Researcher: The target is the endoribonuclease YoeB from Actinomycetes, and the binder is a nanobody.

The target sequence is MSLRIVFTPHAWQEYDTWLRHDTKMARRISKLIIDVQRDPHGTGLGKPELLKGPLAGWSSRRINDEHRLIYRVRGDNLEIAACHGHYEDK

The starting nanobody is QVQLVETGGGLVQAGGSLRLSCATSGFVLALYNMGWYRQAPGKERELVASITTSGSTNYADSVKGRFTISRDNAKNTISLEMNSLKPDDTAVYYCNIILGPPGGGQNWGQGTQVTVSS

This is the structural model for those sequences.
Amino acid sequence: MSLRIVFTPHAWQEYDTWLRHDTKMARRISKLIIDVQRDPHGTGLGKPELLKGPLAGWSSRRINDEHRLIYRVRGDNLEIAACHGHYEDK
Amino acid sequence: QVQLVETGGGLVQAGGSLRLSCATSGFVLALYNMGWYRQAPGKERELVASITTSGSTNYADSVKGRFTISRDNAKNTISLEMNSLKPDDTAVYYCNIILGPPGGGQNWGQGTQVTVSS
């Protein structure tokens, strides 16, 4: 059974903003989410990276140079925390 | 839904102190730069303090040395410690996500009233 895709309310607002203003970006994000859903721990699209510090337990994939998909698997859920901007990971 | 709930305001004499708190939900706080804004009657909302995801802070000139912003990502809380308060600090105070373009930061709380009497 496939993981359920669960957006935080804010991440959903970010995705909806992409749908309204940049459908190519929205489709790119959707494709990336599907790739993560298929193999969440693998080496798929967007250079997967485990985050550290306050974001330990979350993972990142590149949408492009500016934007990241931030996600984690919890139980049967693929939780999406962000799909706009990028955090500072040092 | 995204929520921002500001508390800790009140009436205080000039020279006094208050500590504001902002409870956040609907987003992962650690991912976002955060700010405290204020709006006095008849004026535009202005950013008075900001804190980055790494903890770096910045302040408006009018509050430097008197206000301190902090974050507790584990408790989903942003705080503003206000010292040496002046009548000009009287305003409704709000917290929010600080966003670059585009999107974000569309949800405002009710704010918390700070009133500084002379």

Where does it sit?

Modeller: Numbering each chain sequentially, the nanobody's CDR1 spans the target's helical residues H10 and E14 and a mostly hydrophobic patch of L55, W58, I70, A81 and Y87. Framework V2 and parts of CDR3 also meet the helix. All structures and binding changes here are computed, reflecting how a prediction model rates each variant's interface, and none is measured.

Researcher: One trial makes G26→L and N107→D in the nanobody. G26 forms a backbone-to-backbone hydrogen bond with target H10, and N107 hydrogen-bonds to target Q13. What happens?

Modeller: Computed binding drops sharply, and no reliable pose emerges. Either mutation could be responsible. The starting design remains the parent sequence, the best so far, on which each trial builds.

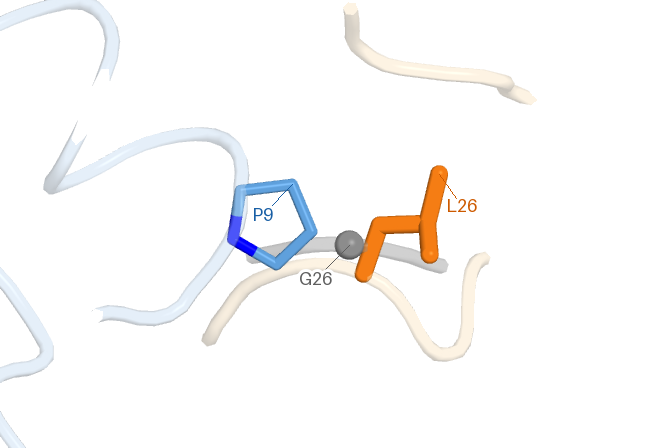
G26→L near target P9, with the old side chain gray, the new one orange and target residues blue. Each close-up shows one of several predicted models, with close polar atoms joined by dashes; the text counts only contacts that most of the models share.

Researcher: What about A30→G, Y32→W and G103→T? A30 rests on target L55, Y32 lies against target H10 and hydrogen-bonds to E14, and G103 has no steady contact.

Modeller: Computed binding goes far down, with the placement uncertain. Losing alanine's methyl or tyrosine's hydroxyl might matter, but the effects can't be separated.

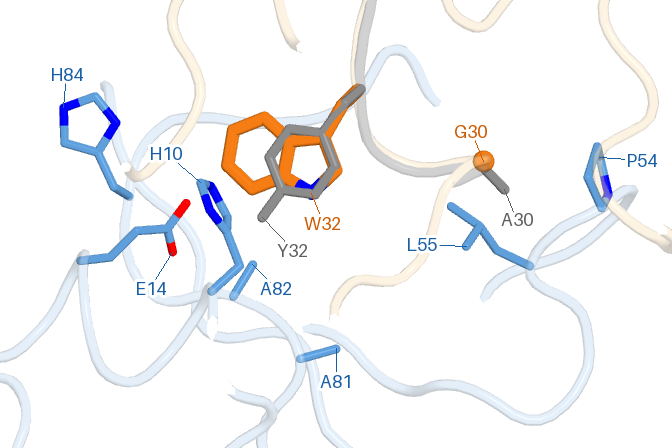
Y32→W and A30→G, overlaid on the earlier pose, near target H10, E14 and L55.

Researcher: And G26→F alone, at the backbone bond to target H10?

Modeller: That is enough for a steep fall in computed binding and an unresolved pose. Glycine may allow a backbone shape or close approach that phenylalanine cannot.

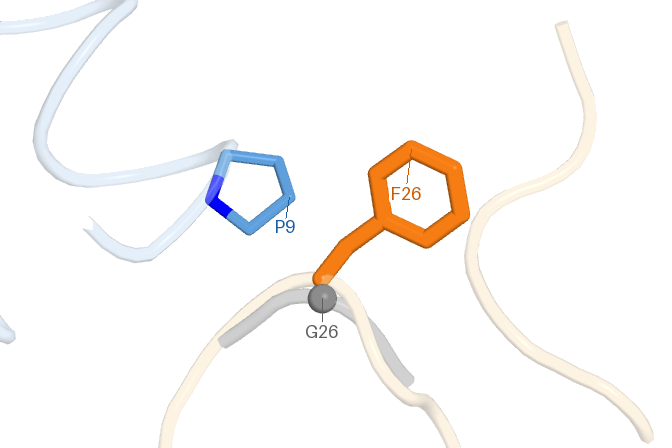
G26→F near target P9.

Researcher: Take G26→P, G100→Y and G104→L. Of these glycines, only G26 holds steadily to the target, at H10.

Modeller: Computed binding is much lower, without a dependable pose. Proline lacks a backbone NH and restricts the loop, which could explain it, though the CDR3 mutations may contribute.

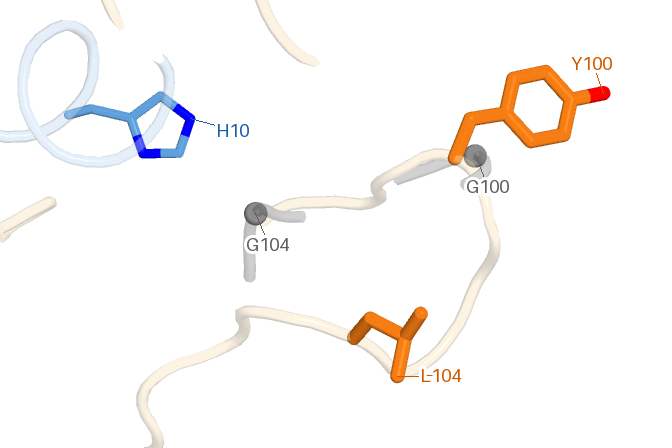
G100→Y and G104→L, overlaid on the earlier pose, near target H10.

Researcher: How does A30→P fare, where alanine touches target L55?

Modeller: Computed binding goes up, and this becomes the parent sequence. Proline keeps L55 and adds target P54. Its ring probably suits that nonpolar loop surface and may also steady CDR1.

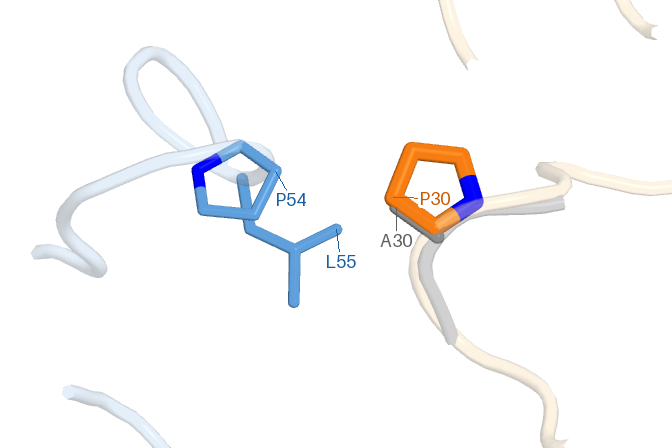
A30→P beside target P54 and L55.

Researcher: Consider Y32→L with P101→F. Y32 meets target H10 and E14, while P101 now sits against target E14 and H84.

Modeller: There is a large drop in computed binding. F101 adds target T17 and W18, but L32 keeps only H10, lacking a hydroxyl to bond with E14. Binder V2, G26 and F27 also lose H10, suggesting that CDR1 shifts. The parent sequence stays.

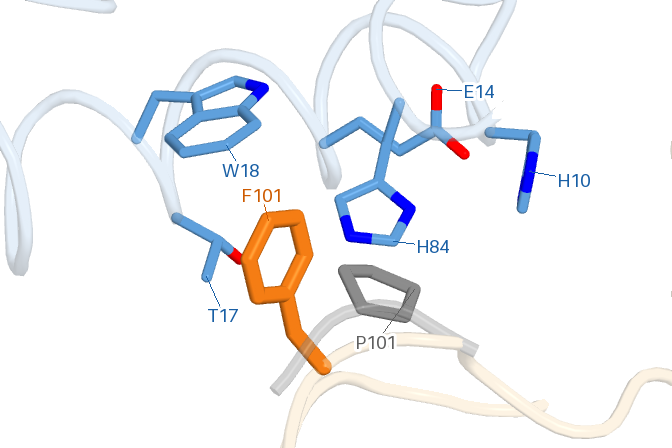
P101→F among target H10, E14, T17, W18 and H84.

Researcher: What of V28→I, P101→F and G105→L? V28 lies on target W58 and A81, P101 on target E14 and H84, and G105 has no lasting partner.

Modeller: Computed binding rises, so all three enter the parent sequence. I28 keeps valine's partners, F101 spreads across target E14, T17, W18 and H84, and L105 grazes target Q13 and T17, although binder P102 loses H84. The broad aromatic ring plausibly helps, but no mutation is isolated. Its presence here also points to Y32→L as the likelier problem in the previous trial.

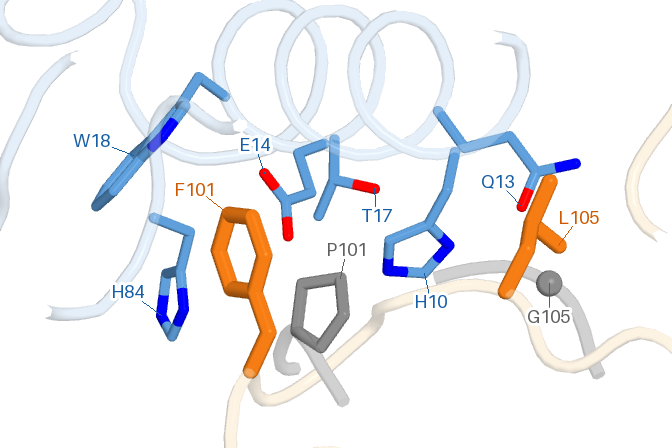
P101→F and G105→L near target Q13, E14, T17, W18 and H84.

Researcher: Then L31→Y, where leucine nestles among target L55, I70, A81 and Y87?

Modeller: Down goes computed binding, by a wide margin. Tyrosine keeps I70 but trades the others for target A82, G85 and H86, hydrogen-bonding to the backbone of H84 and G85. Binder V2 loses target P9, and the G26 and N107 hydrogen bonds disappear. The larger, more polar ring seems to fit leucine's niche poorly and displace the binder.

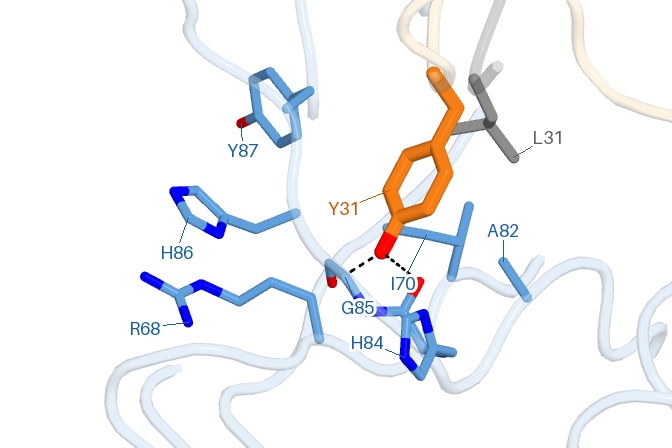
L31→Y near target I70, A82, H84, G85 and H86.

Researcher: Suppose G26→I, L31→M and L99→R come together. G26 bonds to target H10, L31 occupies that niche, and L99 only brushes target H10.

Modeller: Computed binding falls heavily, and the pose is unclear. Replacing G26 may suffice, so this says little about methionine or arginine.

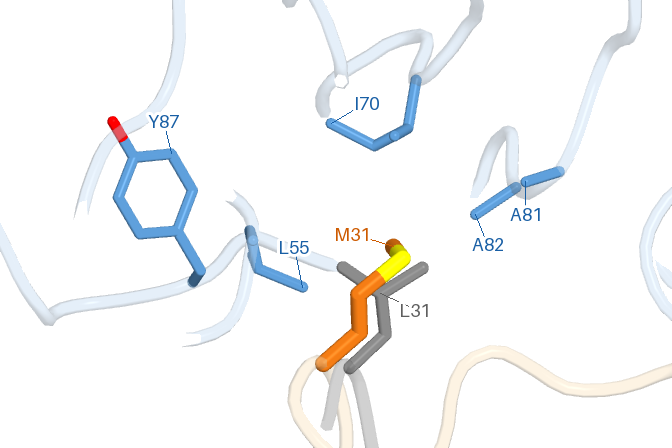
L31→M among target L55, I70, A81, A82 and Y87.

Researcher: Methionine is flexible. What does G26→M alone do at the backbone contact with target H10?

Modeller: It sends computed binding far down, leaving no trustworthy pose. Side-chain flexibility apparently cannot stand in for glycine's small size or backbone freedom.

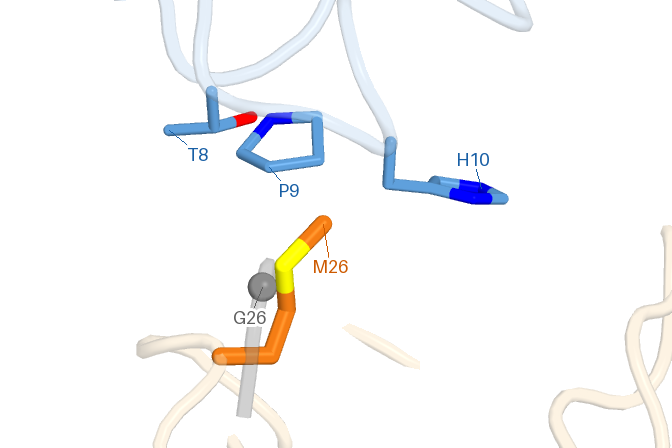
G26→M, overlaid on the earlier pose, near target T8, P9 and H10.

Researcher: And G26→S, L31→H and T53→I? G26 bonds to target H10, L31 sits in the hydrophobic patch, and T53 in CDR2 leans on target Y87.

Modeller: The loss in computed binding is large, with no settled pose. Even serine may be too much at binder position 26, but polar histidine in the hydrophobic patch is also suspect, and T53→I can't be judged separately.

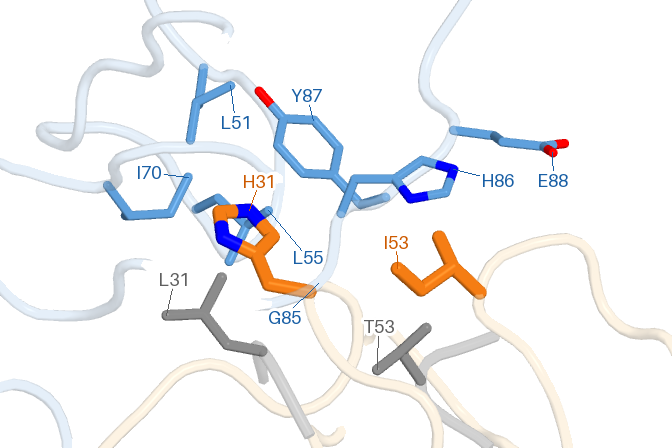
L31→H and T53→I near target L55, I70 and Y87.

Researcher: How about F101→V with G104→N? F101 covers target E14, T17, W18 and H84, and G104 skims target T17.

Modeller: Computed binding declines steeply. V101 retains only H84, and N104 finds no steady partner. Valine is probably too short to reach across to the helix, though asparagine may share the blame.

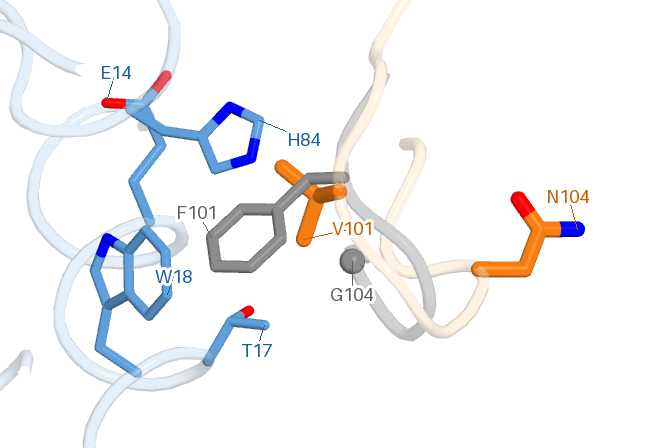
F101→V and G104→N near target E14, T17, W18 and H84.

Researcher: What does T53→S do to the contact with target Y87?

Modeller: Computed binding holds about level, and the parent sequence keeps threonine. Serine just brushes target Y87 and E88, so threonine's methyl appears to contribute little.

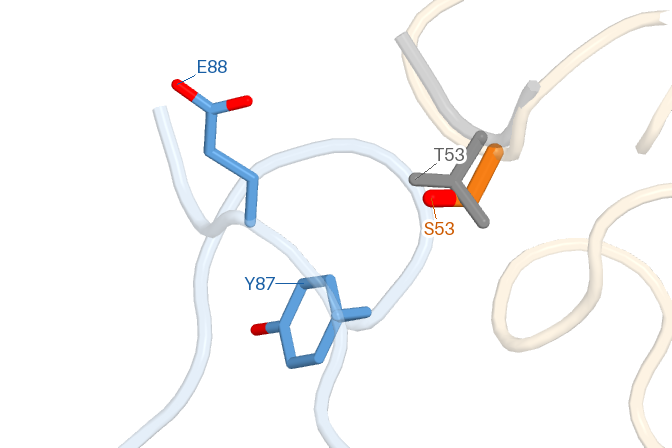
T53→S beside target Y87 and E88.

Researcher: Take G100→S with G104→L. G100 lightly touches target H84, and G104 grazes target T17.

Modeller: This pair lifts computed binding and joins the parent sequence. S100 still only skims H84, while L104 settles against target H10, Q13 and E14. Leucine covering that helix face is the likelier cause, though serine could influence the loop's shape. The earlier drop with G104→L may therefore have come from its companions.

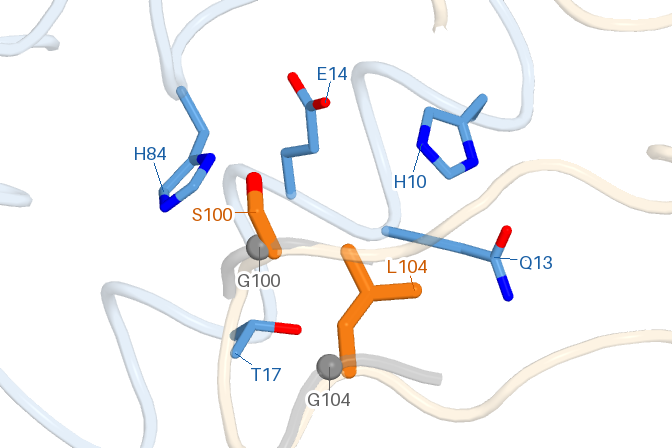
G104→L and G100→S near target H10, Q13, E14, T17 and H84.

Researcher: And N107→Q? The asparagine now makes only glancing contact with target Q13.

Modeller: Computed binding is essentially unchanged, so asparagine stays. Glutamine touches Q13 just as lightly, and the longer amide seems to gain nothing.

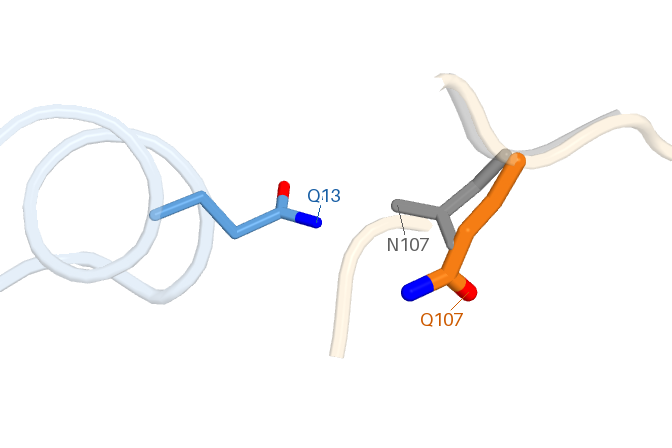
N107→Q near target Q13.

Researcher: What about T53→V, with threonine now only brushing target Y87?

Modeller: Computed binding hardly moves, and threonine is retained. Valine has no steady contact. Together with serine, that suggests a peripheral position where neither hydroxyl nor methyl matters much.

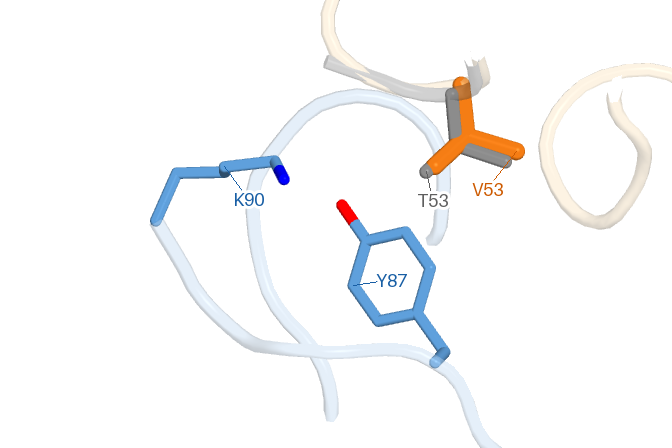
T53→V near target Y87 and K90.

Researcher: And Y32→S? Tyrosine lies against target H10 and hydrogen-bonds to both E14 and the backbone of target A81.

Modeller: Computed binding goes down, and the parent sequence stands. Serine makes no steady target contact. It has a hydroxyl, but presumably needs tyrosine's ring to carry it to those partners and to cover H10.

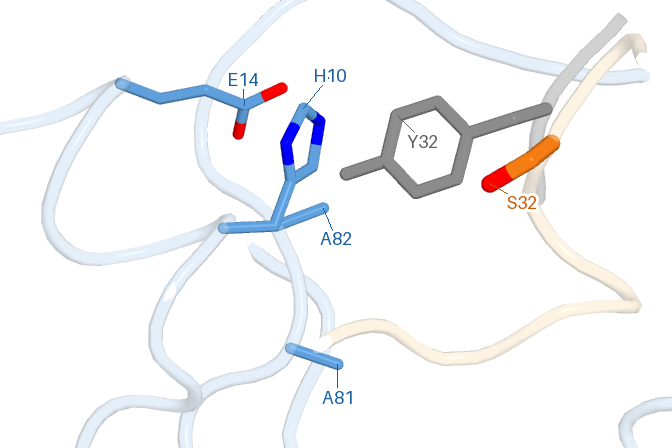
Y32→S near target H10, E14, A81 and A82.

Researcher: Which design comes out best overall?

Modeller: The one carrying V28→I, A30→P, G100→S, P101→F, G104→L and G105→L. Its computed binding is far above the start's, and its interface is predicted with confidence.

Its sequence is QVQLVETGGGLVQAGGSLRLSCATSGFILPLYNMGWYRQAPGKERELVASITTSGSTNYADSVKGRFTISRDNAKNTISLEMNSLKPDDTAVYYCNIILSFPGLLQNWGQGTQVTVSS

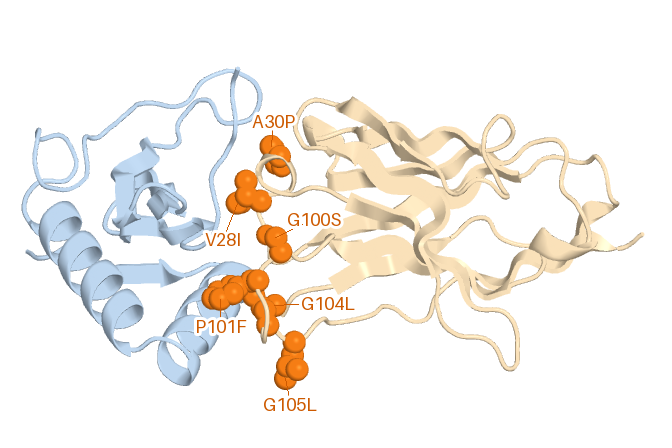
The whole final complex, with the target pale blue, the binder pale orange and side chains differing from the start as orange spheres.

Researcher: So what does this target want from a binder?

Modeller: The predictions favor surrounding target H10, using binder G26 for the backbone bond and V2, F27, Y32, I97 and L104 for packing. Y32 supplies both a ring and a hydroxyl that reaches target E14 and A81.

On the hydrophobic patch they favor compact nonpolar side chains: binder I28 against target T8, W58 and A81, P30 against target P54 and L55, and L31 against target L55, I70 and A81. In CDR3 they favor aromatic F101 spanning the target helix and H84, with L104 along the helix, although both arrived with other mutations. Binder positions 53 and 107 tolerate the conservative swaps tried.

The predictions argue against replacing binder G26, putting tyrosine at position 31, or giving up Y32, and probably against shrinking F101. New contacts are unlikely to pay if they cost the hold on target H10.